Scientist: The target is a methyltransferase domain from Geoglobus: MGILEKFEQFEGEGARRYDRAVSRFSFILYWHALRDLKRIGVKGKYLEAGCGPGILAVRVAKELGVEVVAFDISGSMVEIARKRARDAGVSVRFVVGDVERDYFGEFDVVYSTFSLHHWENPEKGLENLWRMVKAGGVLYILDARREGFVGHGLSFYEFKSFFENLENAGKIEVRRRFPLMVSGIAVKEV

The starting minibinder is: MELTESERSASARIIDLIVEAIKNDEFGPDGKITVTVKDVSPETLSKFLEIHGGDDLNLEVILEN

A model of the two together, with the target as the first chain:
Amino acid sequence: MGILEKFEQFEGEGARRYDRAVSRFSFILYWHALRDLKRIGVKGKYLEAGCGPGILAVRVAKELGVEVVAFDISGSMVEIARKRARDAGVSVRFVVGDVERDYFGEFDVVYSTFSLHHWENPEKGLENLWRMVKAGGVLYILDARREGFVGHGLSFYEFKSFFENLENAGKIEVRRRFPLMVSGIAVKEV
Amino acid sequence: MELTESERSASARIIDLIVEAIKNDEFGPDGKITVTVKDVSPETLSKFLEIHGGDDLNLEVILEN
Repeated sequence: MGILEKFEQFEGEGARRYDRAVSRFSFILYWHALRDLKRIGVKGKYLEAGCGPGILAVRVAKELGVEVVAFDISGSMVEIARKRARDAGVSVRFVVGDVERDYFGEFDVVYSTFSLHHWENPEKGLENLWRMVKAGGVLYILDARREGFVGHGLSFYEFKSFFENLENAGKIEVRRRFPLMVSGIAVKEV
Repeated sequence: MELTESERSASARIIDLIVEAIKNDEFGPDGKITVTVKDVSPETLSKFLEIHGGDDLNLEVILEN
């Protein structure tokens, strides 16, 4: 259960104010992601898993000046994302795909934000993404912590355990991120 | 976490202040984000920090009567 689903059950002024605060969540999510990806500083090809309407994918392509391939399981979201890129004059390749099953090749950076808590099997999805990271490449995940809500996704320690057990990972960083999020970074050894 | 409506309202106000500070690049020394919030009890702030403490931001929340 994601944070937004919990908020939808509330009533009254407190609930409405909390809903408005949560609707600003996309800013803080993208703020973390863009700062982290800039700090990682890898040039080359990027793959975004679970791109939704394409807001982050377009911003990554534009602000980092990198090639982006992005996918979402929803064809409707992919169509919205394609329109967004066209309207912004930014080139991003959007495709329909399933994070748990589909293989798009190897990339210098594979990243996903606020998608994992919707996956049926988060660890299977993460393993599939790891396969698509080149030697010397990076996996970056930013998502909700399950222990902050009743629902889906991984707890902080489940994220940490998963990242620590990645095959051929060198540098690993798992951090709590404000609000109620977790980030993981793993560099695949050459 | 079980929060009352009042606690949720207070939490939302604190989150909003922090997000606005980030939007406006209002960071102090060592990346500290300082916000002042009115009509929040020490008990509510303690719950807020328990939920959000240990996160990556350097937060200081000042209670005002």

Colleague: All structures and outcomes here, whether gains, losses or no change, are computed rather than measured.

Scientist: What does V19N/E20R do?

Colleague: In the binder's first helix, Val19 rests against target Phe27 and Glu20 forms a salt bridge with target Arg24. The pair is predicted to be severely damaging, and no reliable bound arrangement emerges. A polar group beside an aromatic ring could be responsible, as could a positive charge facing arginine; this variant cannot separate them.

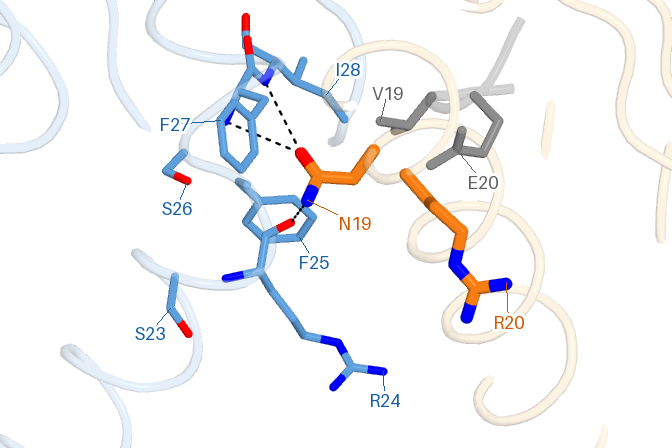
V19N/E20R is shown near target Arg24, Phe27 and Ile28, with old side chains gray, new ones orange and target residues blue. The close-ups each come from a single predicted structure, whose polar contacts are dashed; some don't hold up in repeat predictions, and the text doesn't count them.

Scientist: What about R13F?

Colleague: Binder Arg13 lies against target Arg17, despite their like charges. The edit is predicted to be very damaging. The binder cannot be placed with confidence, so contacts offer no explanation, but removing an apparent repulsion does not guarantee a gain.

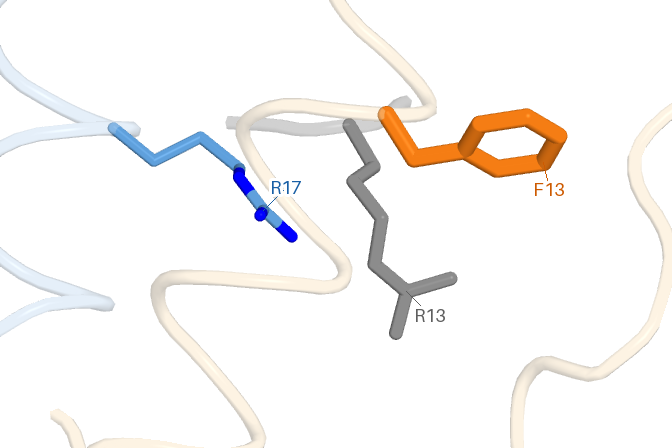
R13F is shown beside target Arg17.

Scientist: And D56W?

Colleague: Asp56, in a binder loop, forms a salt bridge with target Arg177 and hydrogen bonds to the backbone of target Arg176 and Phe178. Tryptophan here is predicted to be highly damaging. No dependable complex appears, plausibly because a bulky neutral ring cannot replace the carboxylate's interactions.

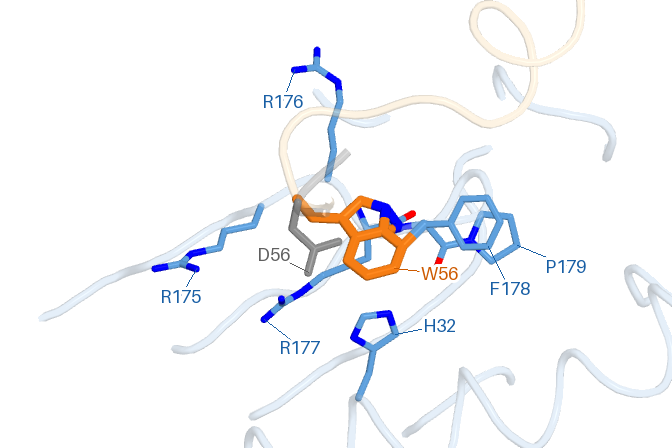
D56W is shown with target Arg176, Arg177 and Phe178.

Scientist: How does A12L/I51Y fare?

Colleague: Binder Ala12 touches target Arg17 and Tyr18, while Ile51, in the binder's second helix, touches target Leu180. The variant is predicted to be tolerated, without a gain, so the starting design stays. The binder shifts, with its Leu12 meeting target Phe10 and its Tyr51 backbone hydrogen bonding to target Arg145. Other contacts disappear, which suggests a roughly even trade.

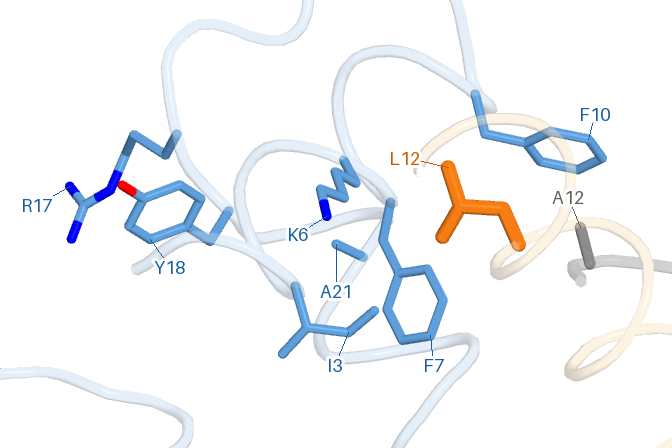
A12L is shown with target Phe10, Arg17 and Tyr18.

Scientist: What happens with G53K?

Colleague: Gly53 sits in a binder loop without lasting target contact. Lysine is predicted to be advantageous, making this the best design so far. It only grazes target Arg176, but the binder repositions: its Phe48 reaches target Phe178, its Asp55 hydrogen bonds to the backbone of target Leu180, and its Ala12 leaves target Arg17 and Tyr18. The benefit seems indirect, perhaps because replacing glycine restricts the loop's shape.

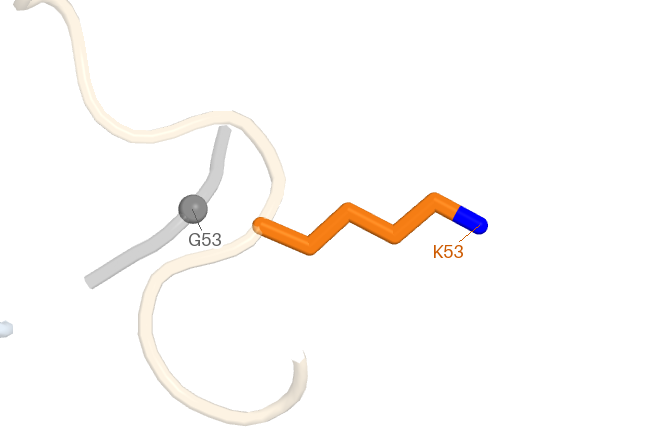
G53K is shown with no target residue close enough to draw.

Scientist: With Lys53 kept, what does I22V do?

Colleague: Ile22, in the binder's first helix, contacts target Phe27 and Trp31. The prediction is that valine is advantageous, and it joins the best design so far. It nestles against target Ile28 and Trp31, while the binder's own Phe27 also meets that tryptophan. Trimming one carbon may let these hydrophobic surfaces fit together better.

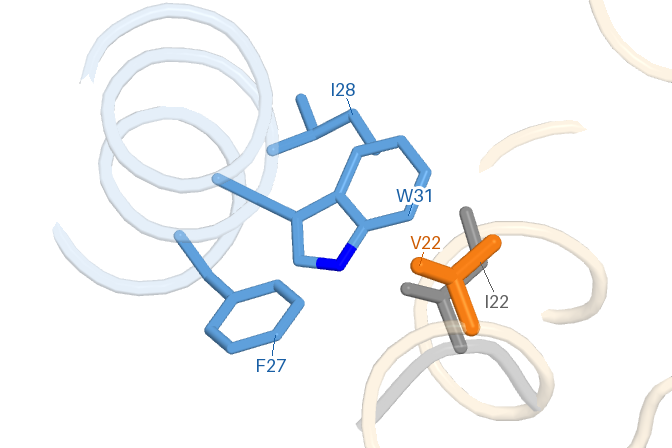
I22V is shown with target Phe27, Ile28 and Trp31.

Scientist: What about R8K?

Colleague: Binder Arg8 now only brushes target Met1. The swap is predicted to be tolerated, but brings no gain and is dropped. Lysine finds no lasting partner, so this position probably contributes little in the current arrangement.

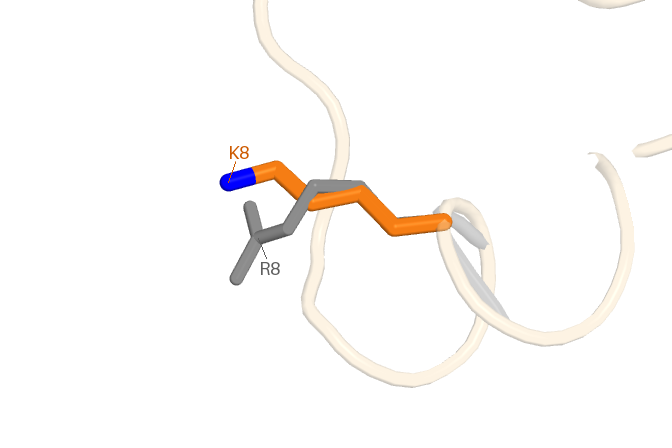
R8K is shown with the old binder laid onto the new pose and no target residue close enough to draw.

Scientist: And A12M?

Colleague: Binder Ala12 has no consistent target contact at this stage. Methionine is predicted to be neutral, so alanine stays. The longer side chain reaches target Phe149, and binder Glu20 regains its salt bridge with target Arg24. The contacts do not explain why these additions bring no benefit.

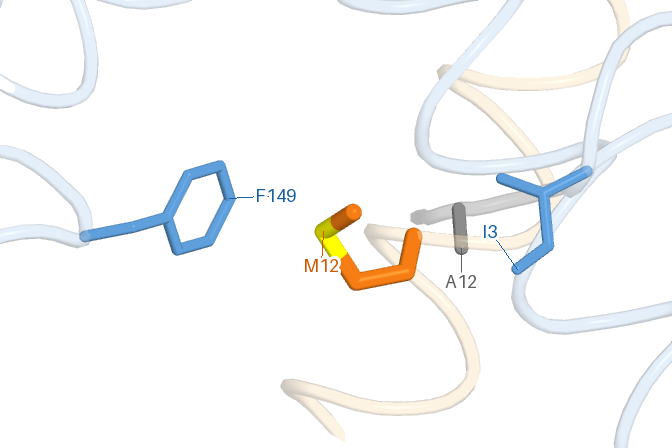
A12M is shown with target Ile3 and Phe149.

Scientist: What comes of K53E/G54Y?

Colleague: Both binder loop residues, Lys53 and Gly54, lightly touch target Arg176. Together the edits are predicted to be strongly damaging. Binder Glu53 forms a salt bridge with target Arg176 and a backbone hydrogen bond to target Arg145, while binder Tyr54 lies against target Arg177 and Phe178. However, the binder shifts, its Phe48 and His52 lose target Phe178, and its Val19 loses target Ile28. The new loop contacts may come at the expense of more valuable packing.

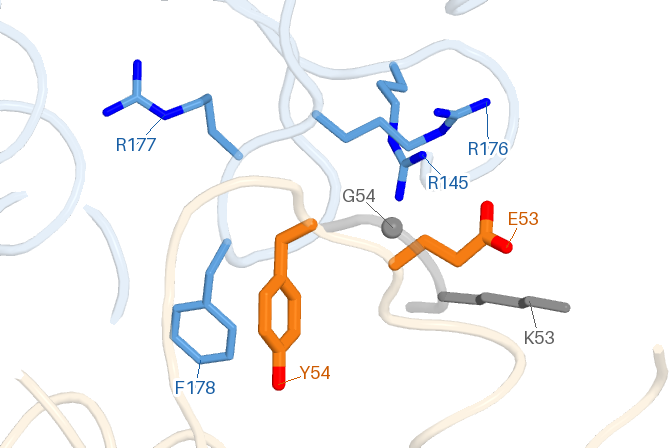
K53E/G54Y is shown with target Arg145, Arg176, Arg177 and Phe178.

Scientist: How does I18T fare?

Colleague: Ile18, in the binder's first helix, sits against target Phe178. Threonine is predicted to be very damaging. It still touches that ring and also meets target Ile3, but the binder moves, with its Ile15 losing target Phe178 and Pro179 and its Val19 losing target Ile28. A smaller, polar side chain probably supports this hydrophobic cluster poorly.

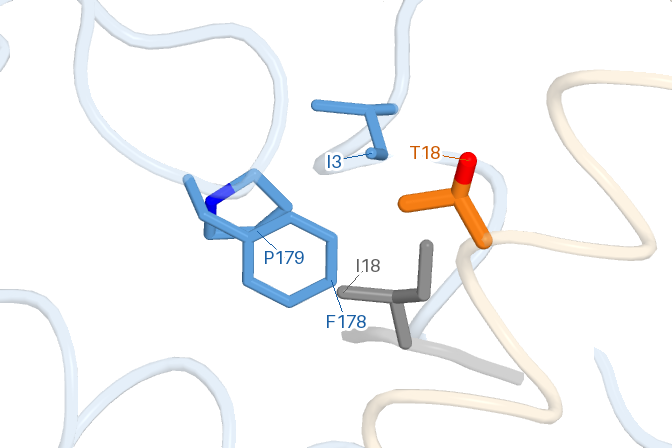
I18T is shown with target Ile3, Phe178 and Pro179, with the old binder laid onto the new pose.

Scientist: What does D16A do?

Colleague: Binder Asp16 lies against target Arg24 and forms a salt bridge with it. Alanine is predicted to be tolerated, though it is not adopted. It still touches the arginine without the charge pairing, suggesting that this bridge is dispensable. Salt bridges often yield little, since both partners must give up interactions with water.

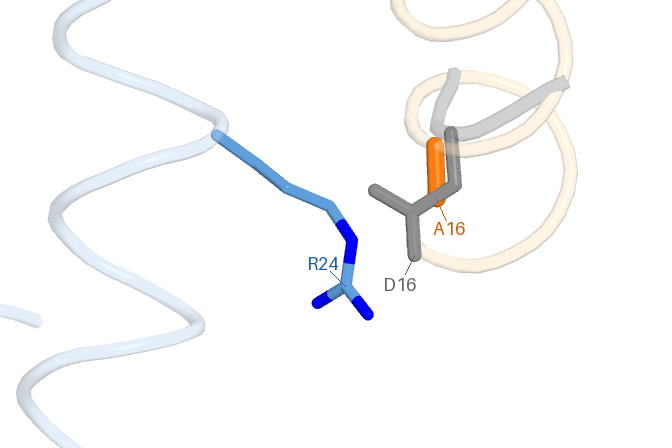
D16A is shown beside target Arg24.

Scientist: And I18T/I51L?

Colleague: Binder Ile18 contacts target Phe178, while binder Ile51 just skims target Arg145 and Leu180. This combination is predicted to be severely damaging, with no trustworthy placement of the binder. I18T alone is enough for a large loss, so the variant says little about leucine.

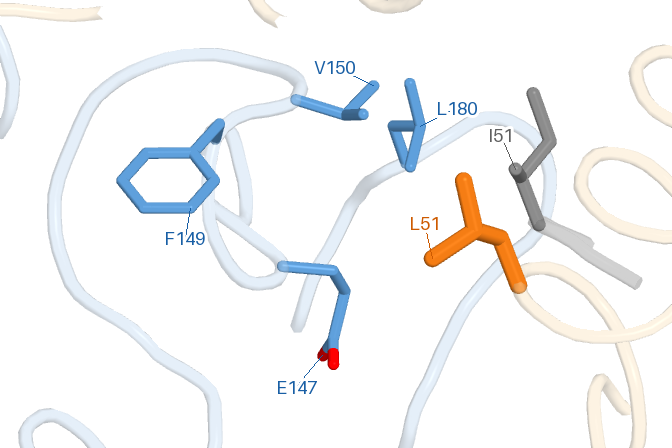
I51L is shown with target Glu147, Phe149, Val150 and Leu180.

Scientist: What about A12M/I51L?

Colleague: Binder Ala12 still lacks a steady partner, and binder Ile51 has only those light contacts. The pair is predicted to be advantageous, and both edits enter the best design so far. Binder Met12 settles among target Arg24, Phe25 and Phe149, and the backbone of binder Leu51 hydrogen bonds to target Arg145. Since A12M alone is neutral, leucine appears to matter, perhaps by helping the flexible methionine reach both aromatic rings. Whether leucine would suffice alone is unknown.

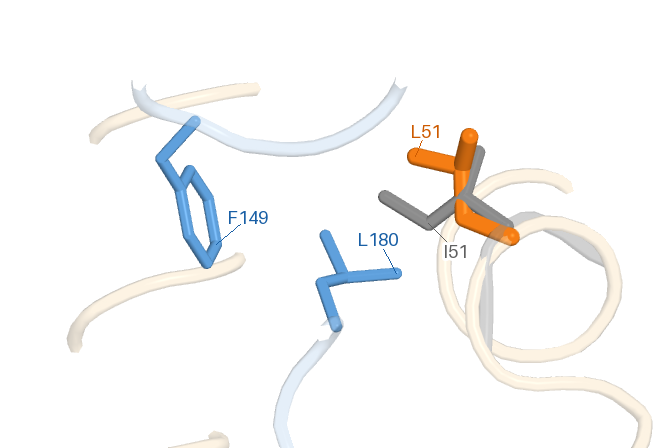
I51L is shown with target Phe149 and Leu180.

Scientist: What happens with V19Y?

Colleague: Binder Val19 rests on target Ile28. Tyrosine is predicted to be highly damaging. It touches target Arg24 and Ile28, but binder Met12 leaves target Arg24, Phe25 and Phe149 for target Phe7. The large polar ring may fit poorly where a compact hydrophobe sits, disturbing contacts along the helix.

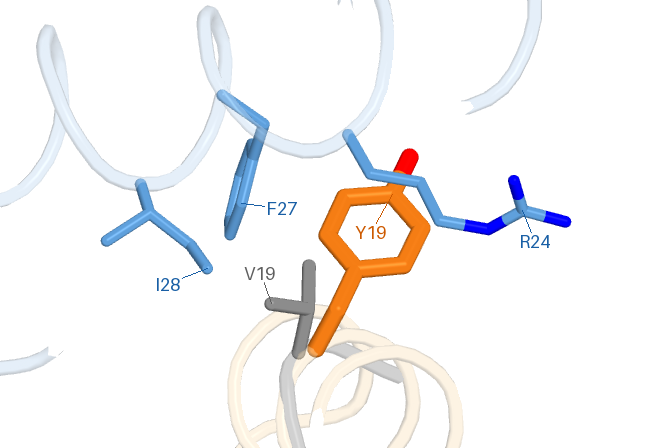
V19Y is shown with target Arg24, Phe27 and Ile28, with the old binder laid onto the new pose.

Scientist: How does M12I/H52F fare?

Colleague: Binder Met12 contacts target Arg24, Phe25 and Phe149, while binder His52 lies along target Phe178, Pro179 and Leu180. The predicted effect is strongly damaging. Phenylalanine keeps histidine's partners, but isoleucine meets target Phe7 instead of methionine's site. Binder Phe48 also loses target Phe178, and binder Leu51 loses its hydrogen bond. Isoleucine's shorter reach or the loss of histidine's polarity could be responsible; neither edit is isolated.

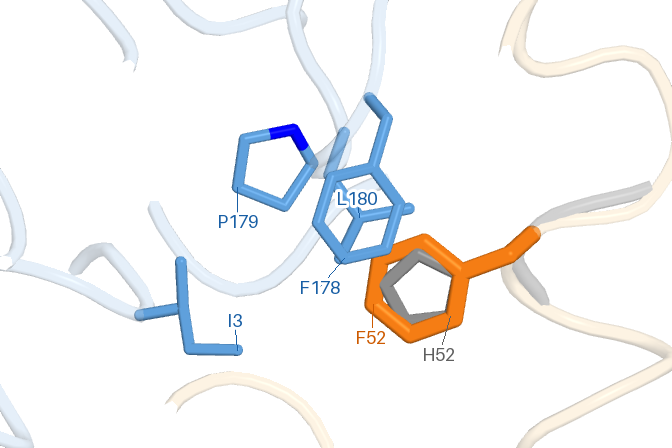
H52F is shown with target Phe178, Pro179 and Leu180, with the old binder laid onto the new pose.

Scientist: What about K23I?

Colleague: Binder Lys23 leans on target Phe27. The edit is predicted to be damaging. Isoleucine keeps that contact, and binder Asp16, Val19 and Glu20 gain contact with target Arg24, but binder Met12 loses target Arg24 and Phe25. A branched side chain may seat the helix less favorably than flexible lysine does.

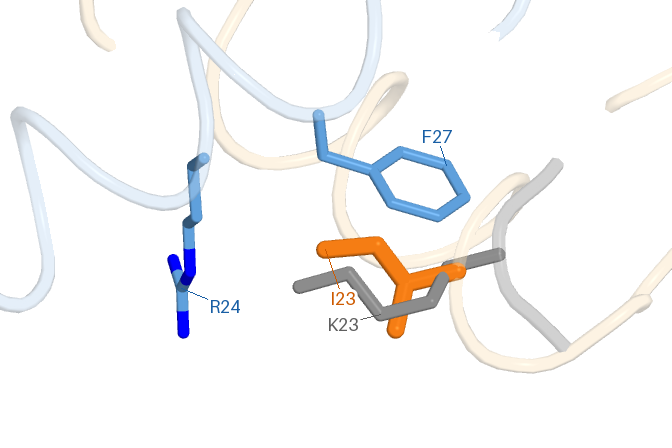
K23I is shown with target Arg24 and Phe27.

Scientist: Which design is best overall?

Colleague: The one carrying A12M/I22V/I51L/G53K, a combination predicted to be strongly advantageous over the start. Its sequence is: MELTESERSASMRIIDLIVEAVKNDEFGPDGKITVTVKDVSPETLSKFLELHKGDDLNLEVILEN

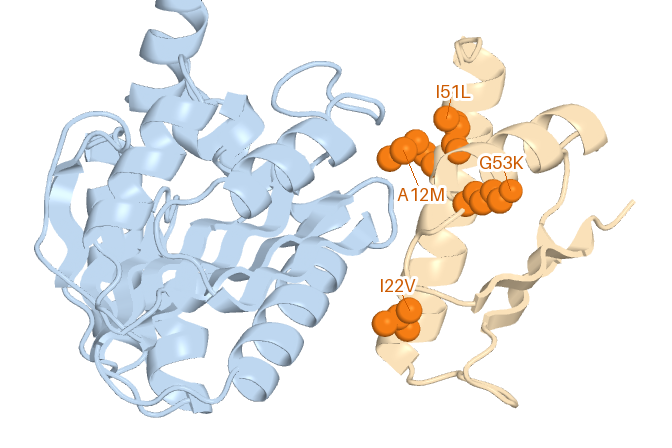
The whole final complex is shown with the target pale blue, the binder pale orange and the side chains of A12M/I22V/I51L/G53K as orange spheres.

Scientist: So what does this target want from a binder?

Colleague: The predictions favor a largely hydrophobic enclosure around target Phe178, built from binder Ile15, Ile18, Phe48, His52, Leu57 and Leu59. Nearby, they favor compact hydrophobes, binder Val19 and Val22, on the patch formed by target Ile28 and Trp31, with binder Lys23 against target Phe27. Binder Met12, when accompanied by Leu51, extends the interface across target Phe25 and Phe149. In the binder's loop, the favored design pairs acidic Asp55 and Asp56 with target Arg145 and Arg177, and has lysine rather than glycine at position 53.

Binder positions 8 and 16 appear more forgiving. The predictions argue against polar threonine at 18, bulky aromatics at 13, 19 and 56, and isoleucine at 23. They also suggest judging each edit across the whole interface, because a side chain can gain contacts of its own while the binder loses more useful ones elsewhere.